Mutational analysis of a nanobody designed against a Hymenobacter LysR family transcriptional regulator

Target sequence, possibly a single domain of the regulator: MHISHLLRTDVSFRINGGLWVETTDAQRLIGVLRLDLLTHIQSLGSITKAAKQMGMSYKKAWELVSSLNALAARPLVMTTAGGRRGGGAEVTAEGQQLIQEFFTLQVRFEEFLRAEAARVL

Starting nanobody (VHH) sequence: QVQLVESGGGLVQAGGSLRLSCAASGYSLSDYHMGWFRQAPGKEREGVAAMNNNGKVKLYADSVKGRFTISRDKGKNTVYLQMDSLKPEDTATYYCAAAKSILLLFNKAHWGQGTQVTVSS

The two are predicted to dock like this:
Amino acid sequence: MHISHLLRTDVSFRINGGLWVETTDAQRLIGVLRLDLLTHIQSLGSITKAAKQMGMSYKKAWELVSSLNALAARPLVMTTAGGRRGGGAEVTAEGQQLIQEFFTLQVRFEEFLRAEAARVL
Amino acid sequence: QVQLVESGGGLVQAGGSLRLSCAASGYSLSDYHMGWFRQAPGKEREGVAAMNNNGKVKLYADSVKGRFTISRDKGKNTVYLQMDSLKPEDTATYYCAAAKSILLLFNKAHWGQGTQVTVSS
């Protein structure tokens, strides 16, 4: 498929797309938003601090963490007592592995999009 | 305005090591996530490594895991890429990148001008 004849020659184009993992009934496990949340929790040790850094409410951040853990075979994030007051949160070894594997997948996805752009555009 | 200057590239024999530096100005390292990308002649730019804004999350492409290490020196506002066990396939121009999230490194990042790494067989 070639679409370059349909496009202006004085404009640069690229193929872009979103990547996420979901259940077959469209329950999202992980994508850009949840990955960012996990990386902030890992670096800050706190869901409250991660939410603040991302400009989201604590309630929203907690709901995202809960939904991640609900789909995981083992917890991706663990909290200590008093988690809402500023107690600790930790990204587990399983959570860290998910972050790395999604990053690796994203790298391959971007390479695919660029290769297809060279063929199609 | 964010400015990034890469250095430390050069010619090295296969099996050798190099350390790339990325000096940052116009921002604090605590405000940005950092990445290294590379582009070989005739190939698309590809992600190599990423690090979150406080240095606690470090991520690598499969092709460099175990050989490359991303790190930082906050006192010098500098990010590094230690490259060990270099292969001819690592020959490329290496770029430092900064963005507001790890996944934005692939879409909307500030870039340096690049430093050439050549690995002879």

The site is mostly helical and spans two stretches of the target, V32 to S43 and I99 to R114, with R14 in an adjacent loop. The nanobody's CDR2 lies over target T39, Q42, S43, I99, Q100 and F103. CDR3 shares target T39 and F103 and also reaches R14, V32, L35, Q106, V107 and E110. The framework adds contacts, including a salt bridge from binder D62 to target R108.

Residues are numbered sequentially along each chain, not by an antibody scheme. Each step makes one mutation in the binder and compares it with the reference, the best design so far. All structures and binding effects described here are computed, not measured in a laboratory.

Step 1. K58T shortens a CDR2 lysine that only grazes target Q100. The variant's predicted affinity is about the same as that of the reference, and the mutation is not kept. T58 makes the same marginal contact, which suggests that neither the length nor the charge of lysine is needed.

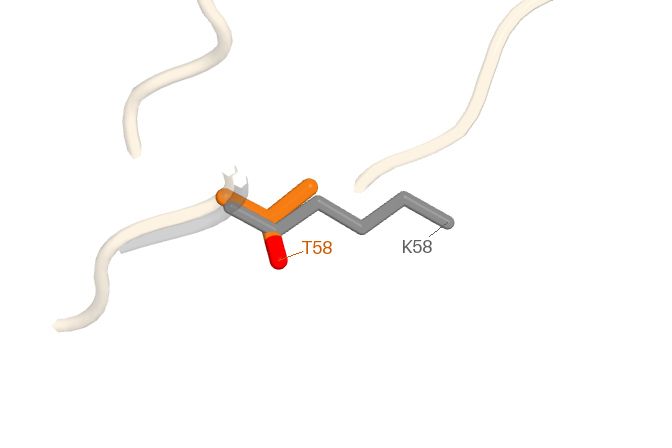
K58T is shown with the old side chain in gray and the new one in orange, with no target residue (blue in other close-ups) near enough to draw. The close-ups each come from a single predicted structure, whose polar contacts are dashed; the text follows the consensus of the predictions, so the two can differ.

Step 2. L103E puts an acid in place of a CDR3 leucine that rests against target V32, L35 and Q106. Against the target, it makes for a far worse predicted binder. The variant cannot be placed reliably on the site. A likely cause is the cost of stripping water from a carboxylate in a largely nonpolar patch.

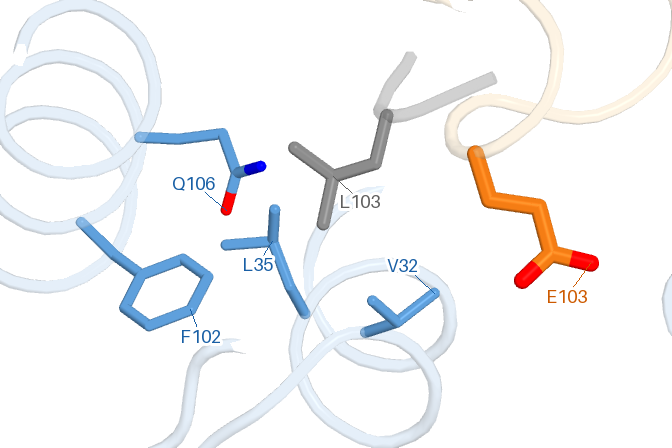
L103E is overlaid on the reference pose beside target V32, L35, F102 and Q106.

Step 3. N107P replaces a CDR3 asparagine that hydrogen-bonds to target R14. In a word, the predicted effect is unfavorable. No dependable binding geometry emerges. Proline has no polar side chain to offer the arginine and also restricts the backbone, and either could contribute.

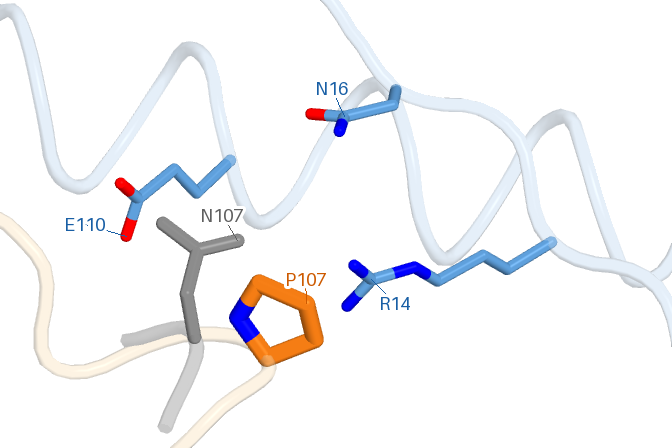
N107P is shown with target R14, N16 and E110.

Step 4. K56G removes the side chain of a CDR2 lysine that lies against target S43 and hydrogen-bonds to its backbone. Modelled affinity seems essentially unchanged, and the reference stays as it is. G56 merely brushes target Q42, so the lysine's contacts appear dispensable.

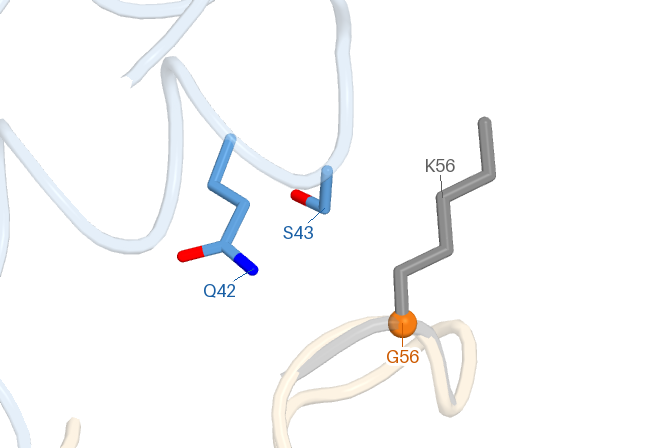
K56G is shown with target Q42 and S43.

Step 5. I102M exchanges a CDR3 isoleucine, in contact with target T39 and F103, for a longer, unbranched residue. This makes for a worse binder in the prediction, with no well-defined pose. Both residues are hydrophobic, so the compact, branched shape of isoleucine probably matters.

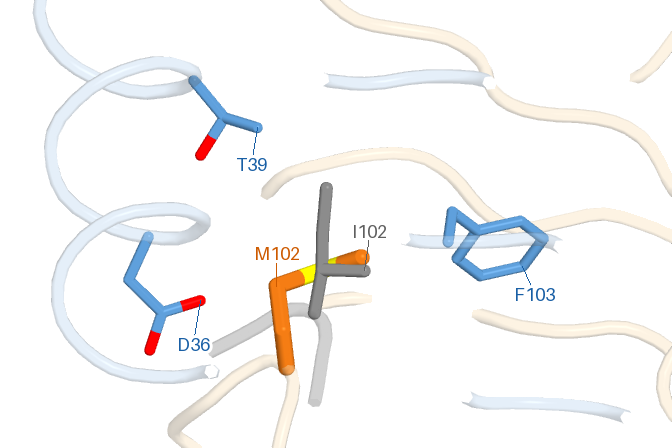
I102M is shown with target D36, T39 and F103.

Step 6. V57D introduces a charge at a CDR2 valine that sits against target T39 and Q42. In short, predicted binding is far worse, and the new contacts cannot be assigned. Although both target residues are polar, valine probably covers their carbon atoms, where an aspartate would be poorly solvated.

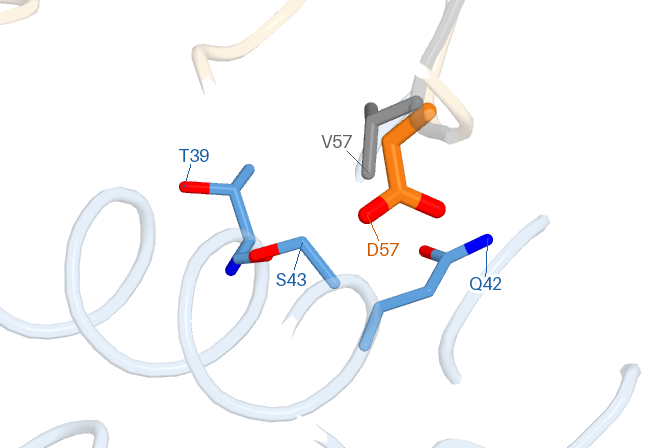
V57D is overlaid on the reference pose beside target T39, Q42 and S43.

Step 7. N52Q adds a methylene to a CDR2 asparagine that hydrogen-bonds to target S43. The variant's computed affinity is lower than that of the reference, and its placement is uncertain. Because the amide is retained, the loss suggests that the bond depends on side-chain reach.

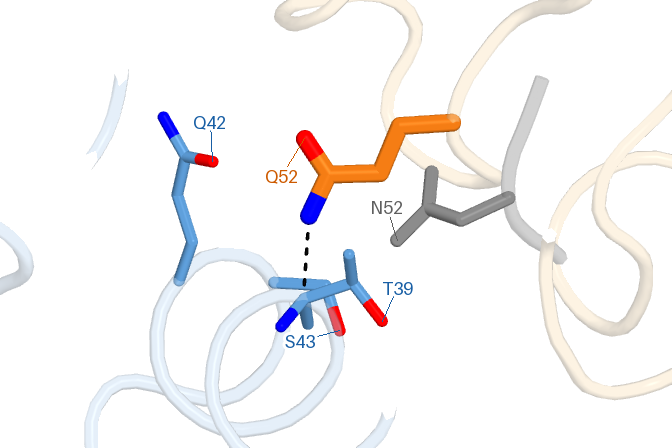
N52Q is shown with target T39, Q42 and S43.

Step 8. K56Y substitutes an aromatic ring for the CDR2 lysine that contacts target S43. It makes for a worse predicted binder, without a trustworthy pose. Since glycine is tolerated here, the bulk of the ring is a likelier cause than the loss of lysine.

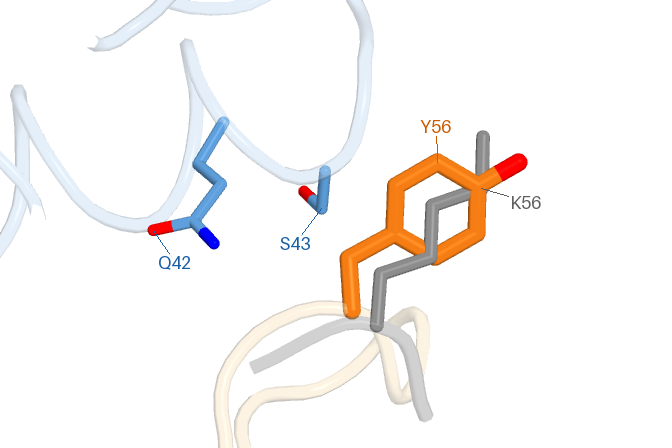
K56Y is overlaid on the reference pose beside target Q42 and S43.

Step 9. A50L enlarges a CDR2 alanine that touches the ring of target F103. The prediction, in a word, is worse. The complex is not reliably modelled, but a space that suits a methyl group may be too tight for leucine.

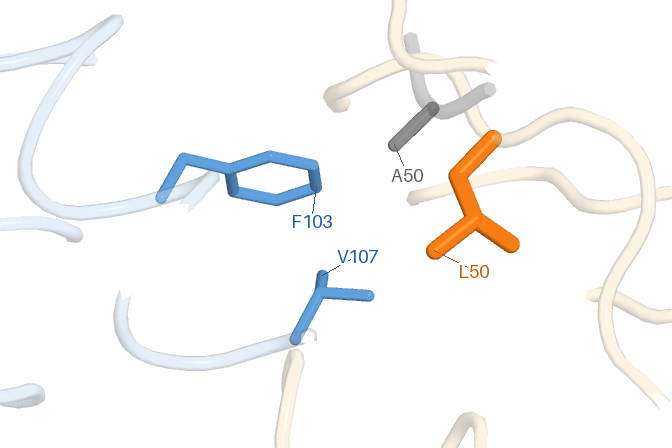
A50L is shown with target F103 and V107.

Step 10. A50T gives the same alanine, next to target F103, a small branched side chain with a hydroxyl. Predicted affinity falls below that of the reference, and the contacts are unresolved. Leucine and threonine differ in polarity but are both larger than alanine, so limited room is the simplest inference.

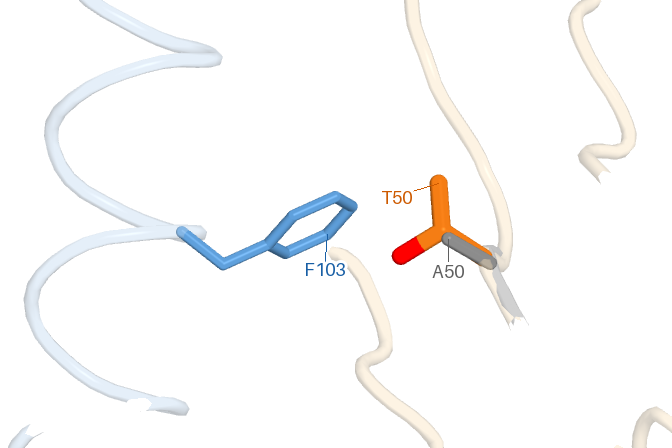
A50T is overlaid on the reference pose beside target F103.

Step 11. N52F trades the CDR2 amide that bonds to target S43 for a phenyl ring. Against the target, this is expected to make a far worse binder. No settled pose is found. Phenylalanine adds bulk and cannot form the hydrogen bond, which may explain why it costs more than glutamine.

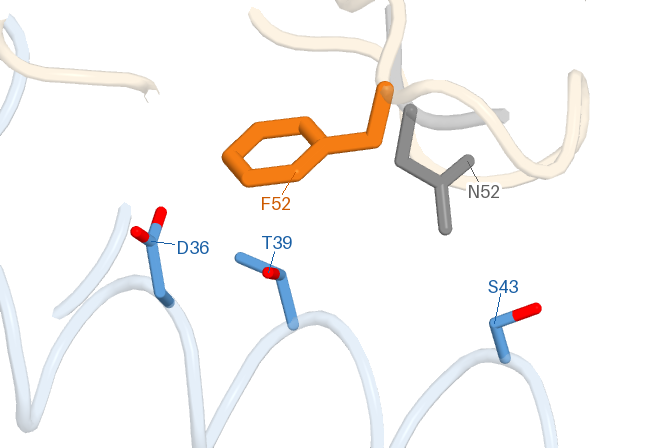
N52F is shown with target D36, T39 and S43.

Step 12. K58L places a hydrophobic residue at the CDR2 position that skims target Q100. Put briefly, computed binding is far worse, and the variant has no reliable placement. The contacts do not explain this, given that threonine is tolerated.

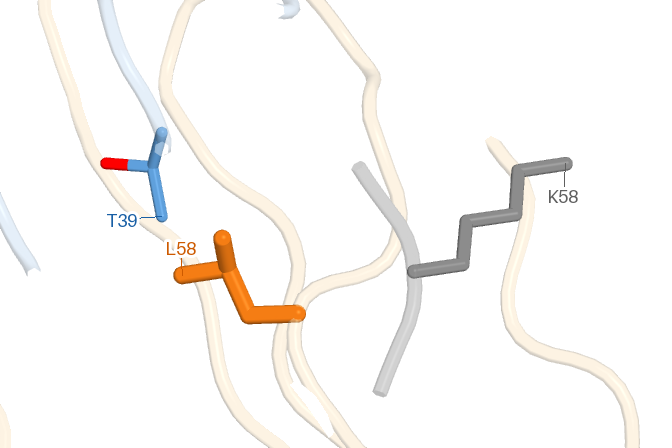
K58L is overlaid on the reference pose beside target T39.

Step 13. L59I moves the branch point of a CDR2 leucine nestled among target I99, Q100 and F103. The variant's predicted affinity is lower, so the starting design remains the reference. The new contacts are uncertain, but a loss between isomers points to a requirement for shape.

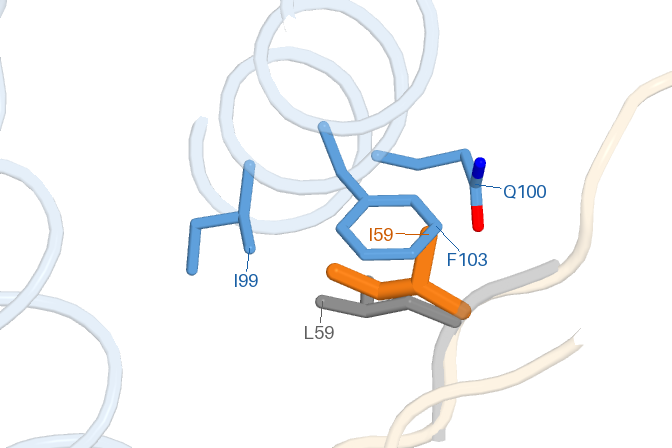
L59I is overlaid on the reference pose beside target I99, Q100 and F103.

Step 14. A99G removes the methyl group from a CDR3 alanine that has no consistent target contact. It makes for a better predicted binder, which becomes the reference. G99 has no consistent contact either, but the interface shifts elsewhere. Framework E44 moves from target R114 to E111, framework R45 meets both, and framework E46 no longer lies near the like charge of target E111. Binder N54 loses its hydrogen bond to the backbone of target S43. The benefit is presumably indirect, with glycine perhaps letting CDR3 and the framework settle differently.

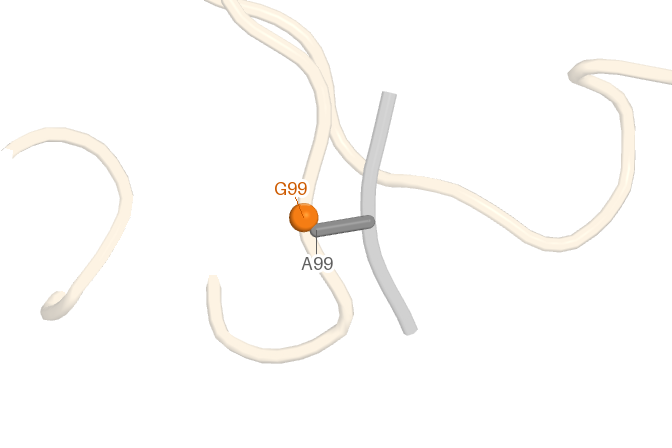
A99G is shown with no target residue near enough to draw.

Step 15. N54D converts an amide to an acid at a CDR2 position now only lightly touching target S43 and L44. In a word, predicted binding is better, and N54D joins A99G in the reference. D54 hydrogen-bonds to target S43, while the backbone of binder N107 loses a bond to target R14. The carboxylate, a strong acceptor with the same reach as asparagine, plausibly accounts for the gain.

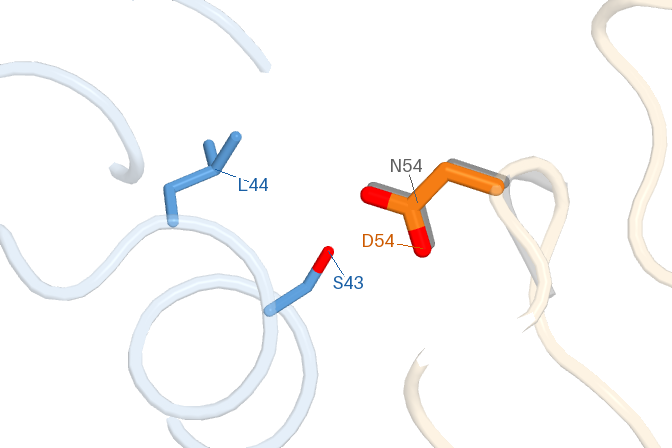
N54D is shown with target S43 and L44.

Step 16. N107Y replaces the CDR3 asparagine that now hydrogen-bonds to target R14 and N16, and that touches target E110 and bonds to it through the binder backbone. Predicted affinity is far lower than that of the reference, so N107 stays. Y107 keeps the backbone bond, lies against target R14, I15, E110, L113 and R114, and hydrogen-bonds to the I15 backbone. Binder F106 shifts from target F103 toward E110 and E111, framework F37 gains target V107, and framework R45 loses target E111. As with proline, losing the amide's hydrogen bonds may be the cost, and the broader contact apparently does not compensate.

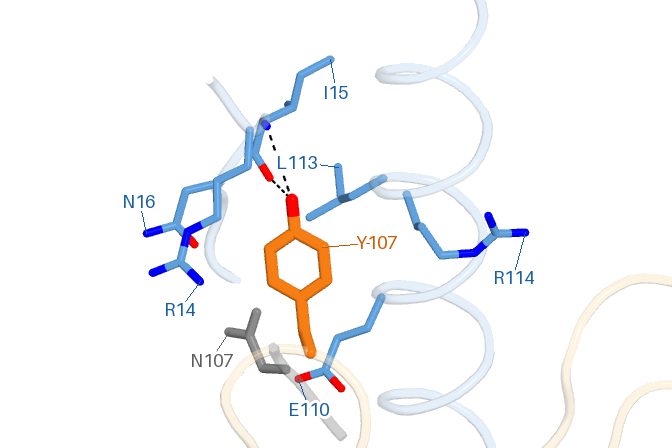
N107Y is shown with target R14, I15, N16, E110, L113 and R114.

Step 17. L104F puts an aromatic ring in place of a CDR3 leucine that contacts target V32 and Q106 in the reference. It makes for a better predicted binder and is kept. F104 lies against target F103, framework F37 gains target F103 and V107, and the backbone of binder I102 hydrogen-bonds to target D36. Binder F106 leaves target F103, and binder N107 loses its bonds to target R14 and N16. Improved aromatic packing probably outweighs these losses, which also suggests that lost hydrogen bonds alone do not explain the results at binder position 107.

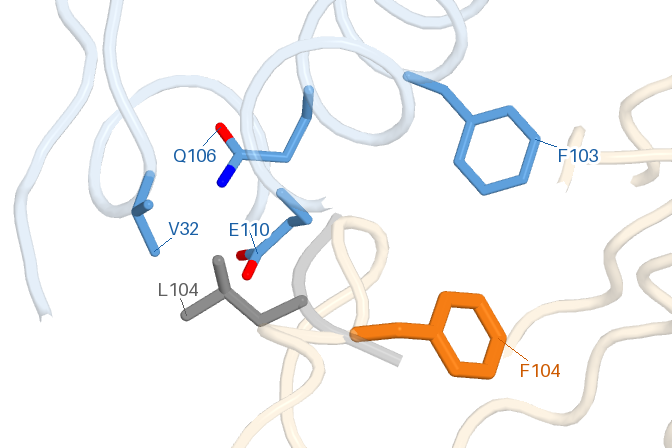
L104F is shown with target V32, F103, Q106 and E110.

The best design carries A99G, N54D and L104F. It is predicted to bind far better than the starting nanobody, and its interface is modelled with confidence.

Final sequence: QVQLVESGGGLVQAGGSLRLSCAASGYSLSDYHMGWFRQAPGKEREGVAAMNNDGKVKLYADSVKGRFTISRDKGKNTVYLQMDSLKPEDTATYYCAAGKSILFLFNKAHWGQGTQVTVSS

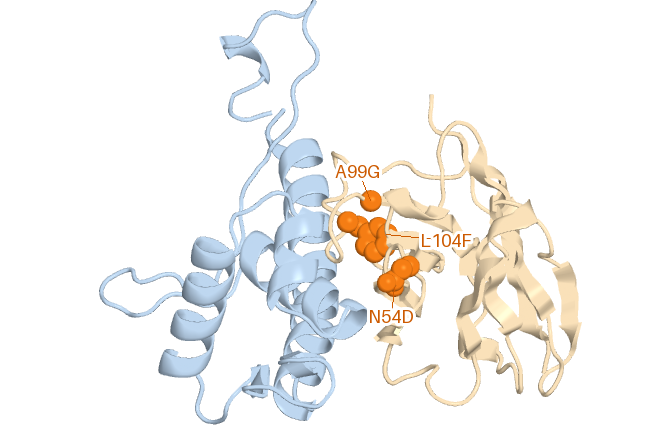
The final complex is shown with the target in pale blue, the binder in pale orange and the side chains changed by N54D, A99G and L104F as orange spheres.

The predictions favor a binder that surrounds target F103 with closely fitted nonpolar side chains: a small alanine at binder position 50, leucines at 59 and 103, and phenylalanines at 37 and 104. Binder L103 also covers target V32 and L35, while the branched binder residues V57 and I102 cover target T39. Target S43 is best served by short hydrogen-bonding side chains, binder N52 and D54. In CDR3, glycine is preferred to alanine at 99, and asparagine to proline or tyrosine at 107.

The predictions disfavor acids at binder positions 57 and 103, larger residues at 50 and 52, and even the conservative exchanges L59I and I102M. The binder's lysines at 56 and 58 can give way to glycine and threonine, respectively, but tyrosine at 56 and leucine at 58 are expected to weaken binding.